# Side-chain replacements in an antibody Fv against a DUF4129 protein

A histidine, set in a short loop between an arginine-rich helix and an acidic one, marked the binding site on the target, a DUF4129 domain-containing protein from Streptomyces. All structures and outcomes below were predicted by a model, not measured, and real binding may differ.

Target sequence: MGEARATDVVGAACEALVAGLDSPALRILAACTRGEAEYDVPDLLPAALDELGLTFYPRDSEAGREAAVRALADQMLAGRLTPRELALRIHQRFGHQLPLAERLAELDDEYDILEYGDRTPAQIDAEVTAEARRLASGAGNDPIPRS

Starting Fv: VH: DVQLQESGPSLVKPSQTLSLTCSVTGDLSPVDSLSWIRKFPGNRLEYMGYVYDFLFTDYNPSLKSRISITRDTSKNQYYLDLNSVTTEDTATYYCANTRRDYWGQGTLVTVSA VL: DIVLTQSPATLSVTPGNSVSLSCRASQSLGKYLHWYQQKSHESPRLLIKYANFLLSGIPSRFSGSGSGTDFTLSINSVETEDFGMYFCQQSYFEPLTFGGGTKLEIK

In silico complex, binder last:
């Protein structure tokens, strides 16, 4: 990947806020104008990452894509995306290239054929929500000790 | 009950930018996207790209250095800009929501000196 | 890019007969193959999603089959309104790609 420019960092901060990541430094980064970004980004970026407890991921890395999937799941659980919007964004953004995202891509197919079957939107929404919770926990498949 | 309609020039000179507008009548929900697709002489179809939100675009890699797809939600319009055109860009251009099978009628753009 | 190879390029048929149109993919698509019809001076029209889901309003003489790399569109008892171009399109790999088309024409 090429080097990050200050305006690319501001764009990424905006995307992070849309994905549900939030911190004082991140809000300041997202608000930067082009001129401010060139001056302020080197000072703010380390603080934003530290405030979020995040690892810097290389652009388009699998680890970065998996982090984005989990962040989008958090956004849906916070009510900033509908279940249908989550499934669609995951499917369109990652296709079938990311195993962590495959269940949500399959659920997007269920929405796409909704009028041809007997499933309701609420039934599919419930499955998307359950998957989002598994992704946000980072475990994906924790055994239930008791019911 | 969505209708899509392409508009723009029918003739563009080589090296210029081809600019088209897709006007949408009806409601495209946030889950809908708008794609640009073109059909060349000889009936070959090429998917050019789509915009889902102003933050999410996906372009055909063969076009990514020349293409821009943007959206104006206040006007319910989508835009295609294709830079540095050649005669090989002569085609019928469609805007579409392929997921819901909504297509414009298509507009023929000829690139000629 | 995924190449979709449609055959035959042209298929001449007498109305009333049945035909099969082939689409072969350069890689496995699972079920992510769709069929469009485009008549002269019209926009494409989606017939079948996900290999075999026939859309509402499409005549039951149309059907789709196949998975993986080999897909077939079948038209039982072709009618005069069926003549035109048929395209397959895959949605499994970016960028989305179309086949070269099969022209269905009157014999």
């Amino acid at each position: 990947m090429g080097e990050a420019r200050a305006t690319d960092v501001v764009g990424a901060a905006c995307e992070a806020l849309v994905a549900g990541l939030d911190s004082p430094a991140l809000r300041i980064l997202a608000a930067c104008t082009r001129g401010e970004a060139e001056y302020d980004v080197p000072d703010l970026l380390p603080a934003a990452l530290d405030e979020l407890g995040l690892t810097f991921y290389p652009r388009d890395s699998e680890a970065g894509r998996e982090a984005a999937v989990r962040a989008l799941a958090d956004q849906m659980l916070a009510g900033r995306l509908t279940p249908r919007e989550l499934a669609l964004r995951i499917h369109q953004r990652f296709g079938h290239q990311l195993p962590l995202a495959e269940r949500l891509a399959e659920l997007d197919d269920e929405y796409d054929i909704l009028e041809y079957g007997d499933r309701t939107p609420a039934q599919i929404d419930a499955e998307v929500t359950a998957e989002a919770r598994r992704l946000a926990s980072g475990a994906g498949n924790d055994p239930i000790p008791r019911s | 009950d969505v209708q899509l309609q392409e508009s723009g020039p029918s003739l563009v000179k080589p090296s210029q930018t081809l600019s088209l507008t897709c006007s949408v009548t009806g409601d495209l929900s946030p889950v809908d996207s708008l794609s640009w697709i073109r059909k060349f002489p000889g009936n070959r179809l090429e998917y050019m790209g789509y915009v889902y939100d102003f933050l999410f675009t996906d372009y055909n890699p063969s076009l990514k250095s020349r293409i821009s797809i943007t959206r104006d939600t206040s006007k319910n319009q989508y835009y295609l800009d294709l830079n540095s055109v050649t005669t090989e860009d002569t085609a019928t251009y469609y805007c579409a929501n392929t997921r819901r099978d909504y297509w414009g009628q298509g507009t023929l753009v000829t690139v000629s000196a | 890019d995924i190449v979709l190879t449609q055959s035959p390029a042209t298929l001449s048929v007498t109305p009333g007969n049945s035909v099969s149109l082939s689409c072969r993919a350069s890689q496995s698509l699972g079920k992510y193959l769709h069929w469009y019809q485009q008549k002269s001076h019209e926009s494409p029209r989606l017939l079948i999603k996900y290999a075999n889901f026939l859309l509402s309003g499409i005549p039951s003489r149309f059907s789709g089959s196949g998975s993986g790399t080999d897909f077939t569109l079948s038209i039982n008892s072709v009618e005069t309104e069926d003549f035109g171009m048929y395209f397959c399109q895959q949605s499994y790999f970016e960028p989305l790609t179309f086949g070269g088309g099969t022209k269905l024409e009157i014999k």

Numbering is sequential along each chain. Binder residues are marked VH or VL, and unmarked residues belong to the target. Initially, VH covered the helix from R84 to R93, with its CDR-H3 reaching the acidic helix, while VL covered H96 and the stretch from D109 to Y116. Each design was compared with its parent sequence, the best one up to that point.

## 1. VL S91D

VL S91, in CDR-L3, had no consistent contact with the target. Predicted binding by the S91D variant trailed that of the parent sequence, which was retained. No reliable pose emerged, so contacts could not explain the result. A charged carboxylate may have been hard to accommodate here.

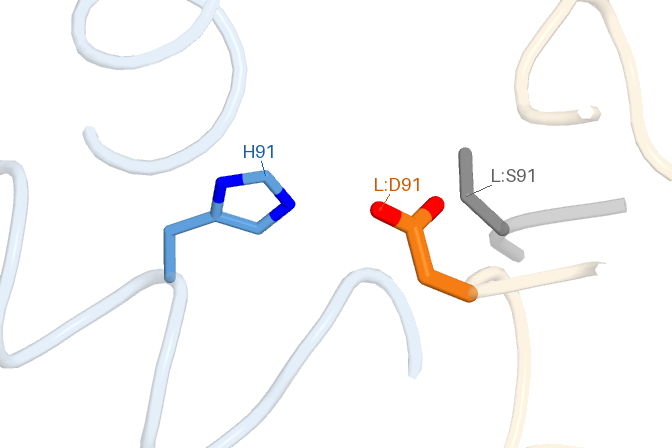
VL S91D near target H91, with the old side chain in gray, the new one in orange and target residues in blue. Throughout, dashed lines are the polar contacts of just the one model drawn; the text goes by what most predictions agree on, which may be fewer bonds.

## 2. VH P30A, VH Y52F and VL Y32A

VH P30 grazed E85, and VH Y52 rested on Q92. VL Y32 lay against H96 and D109, hydrogen-bonding to the latter. Together, the replacements were predicted to impair binding, and they were dropped.

In a shifted pose, neither alanine held a contact, while VH F52 spread across R89, Q92 and R93. VH V31 lost E85 and L88. Thinner packing may have been the cost, but no single replacement could be blamed.

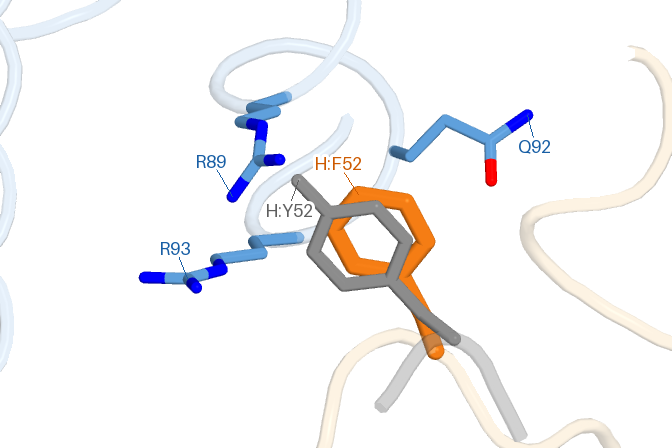
VH Y52F with target R89, Q92 and R93, the old binder superimposed on the new pose.

## 3. VH R99K

VH R99, in CDR-H3, formed salt bridges with D108 and D112, packed against D112 and hydrogen-bonded to the D108 backbone. It also sat near the like-charged R84. The R99K variant was expected to bind far less tightly than the parent sequence and was discarded.

The model could not place this variant reliably. Lysine keeps the charge but lacks arginine's broad, flat array of hydrogen-bond donors, which may have been needed to anchor the loop.

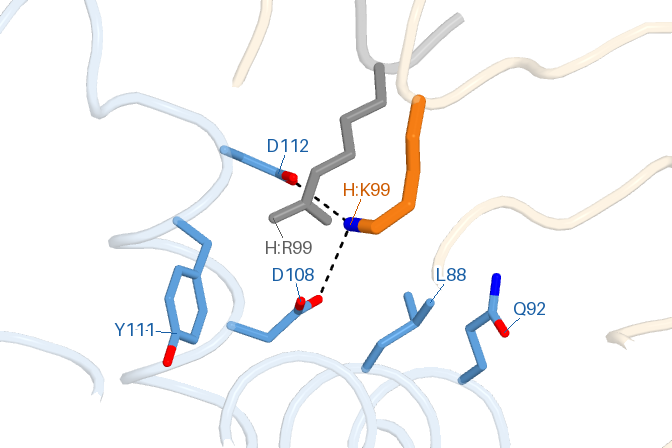
VH R99K among target L88, Q92, D108, Y111 and D112.

## 4. VH Y52L

VH Y52, in CDR-H2, packed against Q92. Its replacement by leucine left predicted affinity about the same, and the parent sequence stayed.

Leucine only brushed L88, R89 and Q92. As the pose moved, VH S33 gained a hydrogen bond to Q92, and VL F53 took over from VL L55 against Y116. These adjustments may have offset the missing ring.

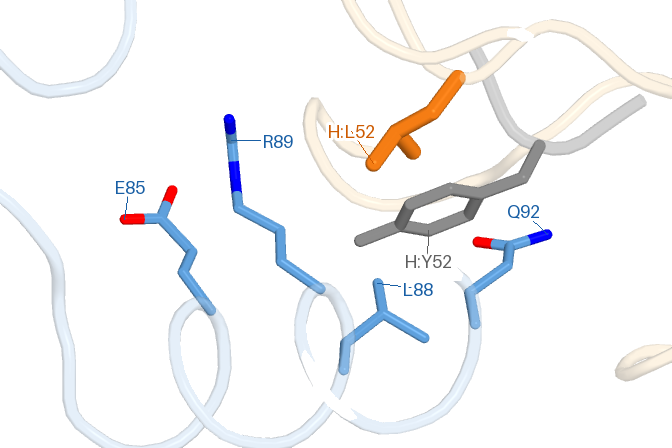
VH Y52L beside target E85, L88, R89 and Q92.

## 5. VH S33M, VH Y52F and VH F54D

VH S33 lightly touched Q92, VH Y52 packed against it, and VH F54 had no stable contact. Here the replacements raised predicted binding, and the design became the parent sequence.

The binder settled differently, with VH M33 on Q92, VH F52 across L88, R89 and Q92, and VH D54 against T7. VH P30 reached R84 and VH L55 reached T7 and V10. VH V31 left E85 and L88, and VH R99 was no longer close to R84. Fuller packing and less charge repulsion were plausible causes. Y52F had also appeared in design 2, and its own contribution remained unknown.

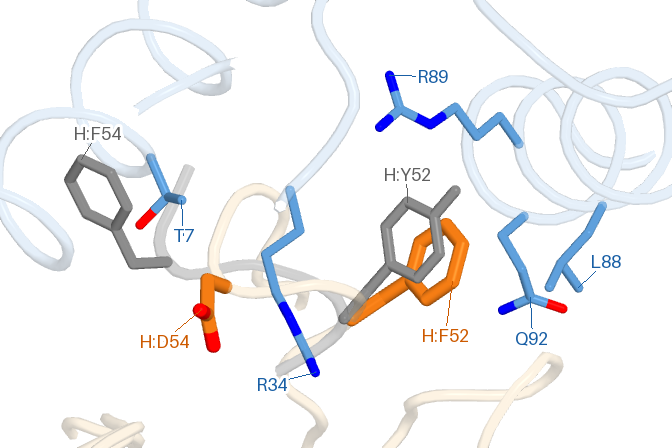
VH Y52F and F54D with target T7, R34, L88, R89 and Q92, the old binder superimposed on the new pose.

## 6. VH R99K

VH R99 now hydrogen-bonded to Q92 while bridging D108 and D112. Modelled binding by the R99K variant fell short of the parent sequence, so arginine was kept.

Lysine preserved both salt bridges and packed against L88, but lacked the bond to Q92. VH L55 lost T7 and V10, and VH F56 lost C14. As in design 3, charge alone seemed insufficient, suggesting that arginine's shape and hydrogen bonding mattered.

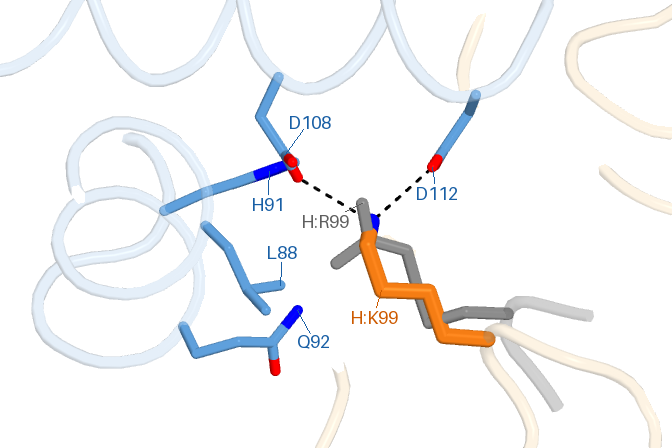
VH R99K among target L88, H91, Q92, D108 and D112.

## 7. VH D53L, VL F53L and VL F93G

VH D53 formed a salt bridge with R89, VL F53 lay on I113 and Y116, and VL F93 skimmed Q97. The predicted consequence of replacing them was enhanced binding, and all three replacements were carried forward.

VH L53 packed against E85, VL L53 kept I113 and Y116, and VL G93 still skimmed Q97. In the altered pose, VH Y50 hydrogen-bonded to R89 and packed against Q92, which VH F52 vacated. VH V31 regained L88, while VH L55 left T7 and V10. Removing an acid near E85 may have helped, although the replacements were not tested separately.

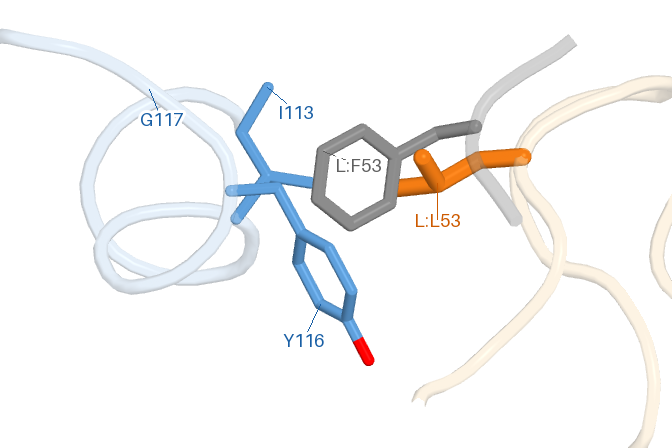
VL F53L beside target I113, Y116 and G117.

## 8. VL Y50F, VL S56H and VL Y92N

VL Y50 hydrogen-bonded to D109 and D112 and packed against D109 and I113. VL S56 touched Y116 and bonded to it through the backbone. VL Y92 covered H96 and Q97, with a backbone-to-backbone bond to H96. Taken as a whole, the variant was expected to bind much less tightly than the parent sequence and was set aside.

VL F50 kept the packing but, without a hydroxyl, lost the bonds to both aspartates. VL N92 only grazed H96, and VL E94 lost its backbone bond to Q97. VL H56 retained Y116 and added E115. Losses at the acidic helix and the loop probably both contributed, in unknown shares.

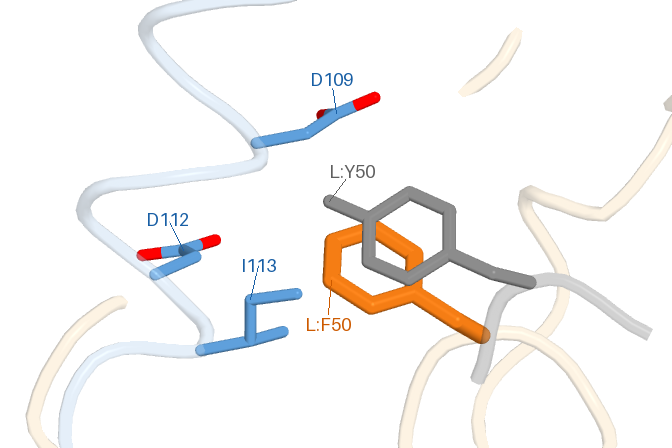
VL Y50F facing target D109, D112 and I113.

## 9. VL Y32S

VL Y32, in CDR-L1, packed against H96 and D109 and hydrogen-bonded to D109. Replacement by serine registered as a predicted affinity gain, and the variant became the parent sequence.

Serine made only faint contact with either residue. However, framework residue VL K49 gained a bond to the D112 backbone, a salt bridge with E115 and packing on Y116, while VL L55 and VL S56 lost their hold on Y116. Removing the ring may have let VL seat better along the acidic helix. If so, any similar benefit from alanine in design 2 was masked in that different setting.

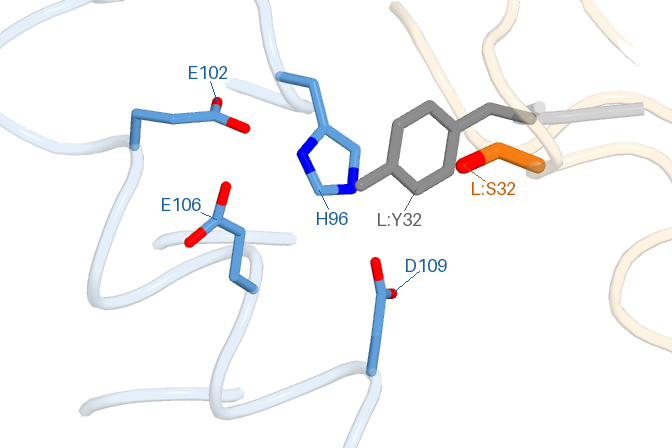
VL Y32S near target H96, E102, E106 and D109.

## 10. VH D58W, VL S32Y and VL L96Y

VH D58 formed salt bridges with R89 and R93. VL S32 was in slight contact with H96 and D109, as was VL L96 with Q92. Here the replacements sharply lowered computed binding, and none was kept.

VH W58 found no lasting partner. VL Y32 regained its earlier contacts and added H91, and VL Y96 packed against Q92, but VL K49 lost E115 and Y116. Restoring tyrosine apparently undid the gain of design 9, and losing the aspartate's salt bridges probably added to the cost.

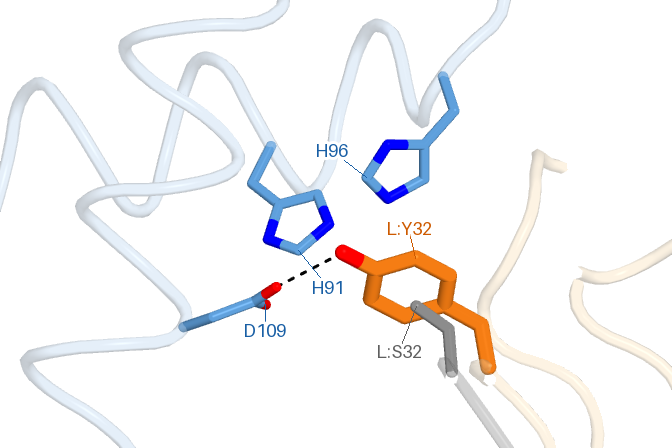
VL S32Y beside target H91, H96 and D109.

## 11. VL E94V

VL E94, in CDR-L3, had only glancing contact with R93 and Q97. Predicted binding by the E94V variant surpassed that of the parent sequence, and the replacement was adopted.

VL V94 made a backbone hydrogen bond to Q97. Because glutamate had supported such a bond earlier, the gain was probably indirect: branched valine may have steadied the loop while removing a charge that had no firm partner.

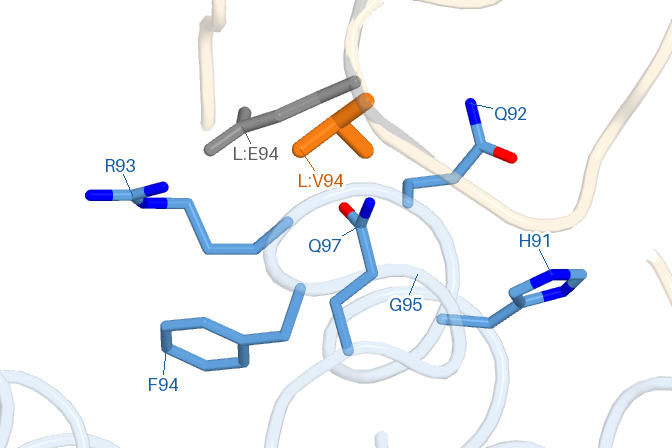
VL E94V near target H91, Q92, R93, F94, G95 and Q97.

## 12. VL L55V

VL L55, in CDR-L2, just reached Y116. Shortening it to valine had no net effect on predicted binding, and the parent sequence was unchanged.

Valine touched Y116 just as lightly, and VL K49 lost its packing there. The position appeared too peripheral for this small change to matter.

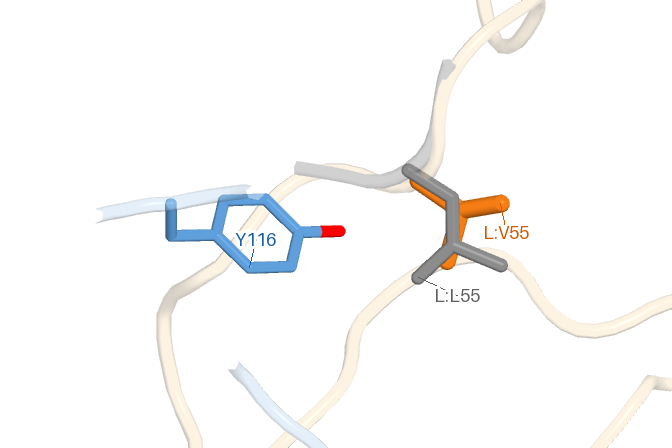
VL L55V beside target Y116.

## 13. VH P30E, VH R99H and VL K49R

VH P30 rested on R84, and VH R99 packed against L88 and paired with D108. VL K49 formed salt bridges with D112 and E115, bonded to the D112 backbone and lay on Y116. The combined variant was expected to bind less tightly than the parent sequence and was not retained.

VH E30 made no persistent contact. VH H99 kept L88 and hydrogen-bonded to R84 and D112, but lacked the D108 salt bridge. VL R49 packed against D112 and kept the backbone bond, yet lost its salt bridges and Y116. Weaker charge pairing with the acidic helix was a likely cause, though no replacement was isolated.

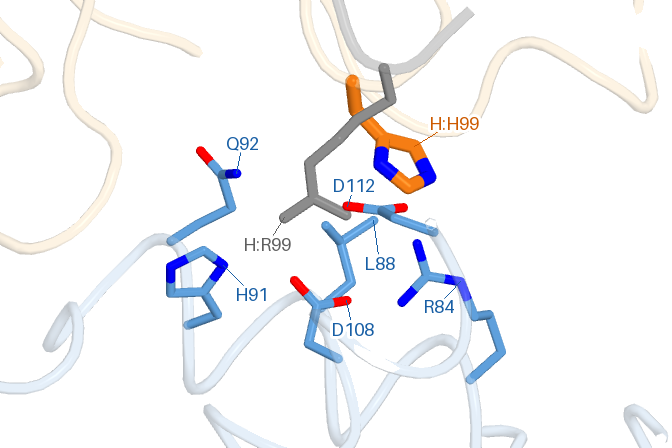
VH R99H among target R84, L88, H91, Q92, D108 and D112.

## 14. VH F56Q

VH F56, in CDR-H2, packed against L72, L81 and R89. Replacement by glutamine registered as roughly neutral for predicted affinity, and phenylalanine was kept.

Glutamine only brushed L72, Q75 and R89. VH Y50 lost its bond to R89, VH V31 left L88 and VH F52 left E85. A new salt bridge between VH D54 and R89 may have compensated.

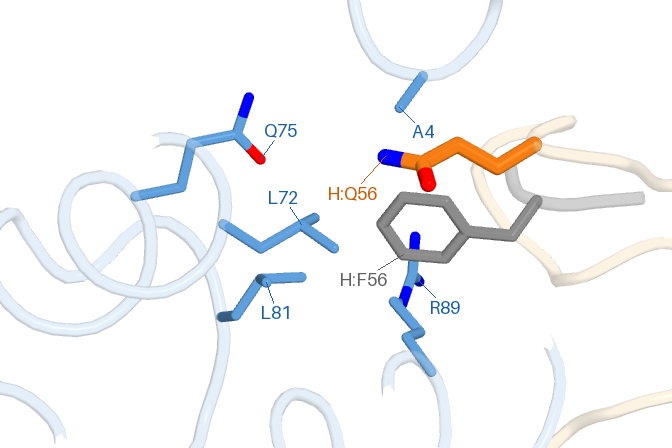
VH F56Q near target A4, L72, Q75, L81 and R89.

## The final design and what the target favored

Design 11 was the best overall, with a confidently modelled interface and far better predicted binding than the starting Fv. It carried VH S33M, Y52F, D53L and F54D, and VL Y32S, F53L, F93G and E94V.

Final Fv: VH: DVQLQESGPSLVKPSQTLSLTCSVTGDLSPVDMLSWIRKFPGNRLEYMGYVFLDLFTDYNPSLKSRISITRDTSKNQYYLDLNSVTTEDTATYYCANTRRDYWGQGTLVTVSA VL: DIVLTQSPATLSVTPGNSVSLSCRASQSLGKSLHWYQQKSHESPRLLIKYANLLLSGIPSRFSGSGSGTDFTLSINSVETEDFGMYFCQQSYGVPLTFGGGTKLEIK

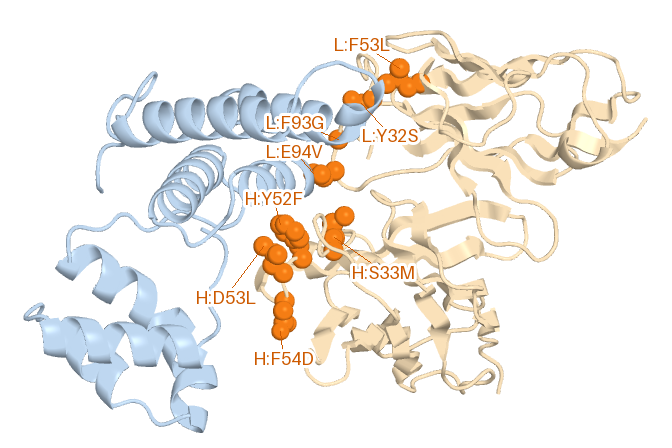
The final complex, with the target in pale blue, the binder in pale orange and side chains that differ from the start as orange spheres.

Along the acidic helix, the predictions favored arginine at VH 99, the best-supported requirement, paired with D108. They also favored lysine at VL 49 for D112 and E115 and a tyrosine hydroxyl at VL 50 for D109 and D112, although both were altered only in combinations. Leucine at VL 53 sufficed to cover I113 and Y116.

Along the arginine-rich helix, the favored designs laid nonpolar side chains at VH 30, 31, 33, 52 and 53 over R84, E85, L88, R89 and Q92. VH Y50 hydrogen-bonded to R89, and VH D58 paired with R89 and R93. At the H96 loop, they used backbone hydrogen bonds from CDR-L3, with tyrosine at VL 92 and valine at VL 94.

The predictions disfavored lysine at VH 99, aspartate at VL 91 and tyrosine rather than serine at VL 32, despite the ring's richer contacts. Valine at VL 55 and glutamine at VH 56 were tolerated but offered no expected gain.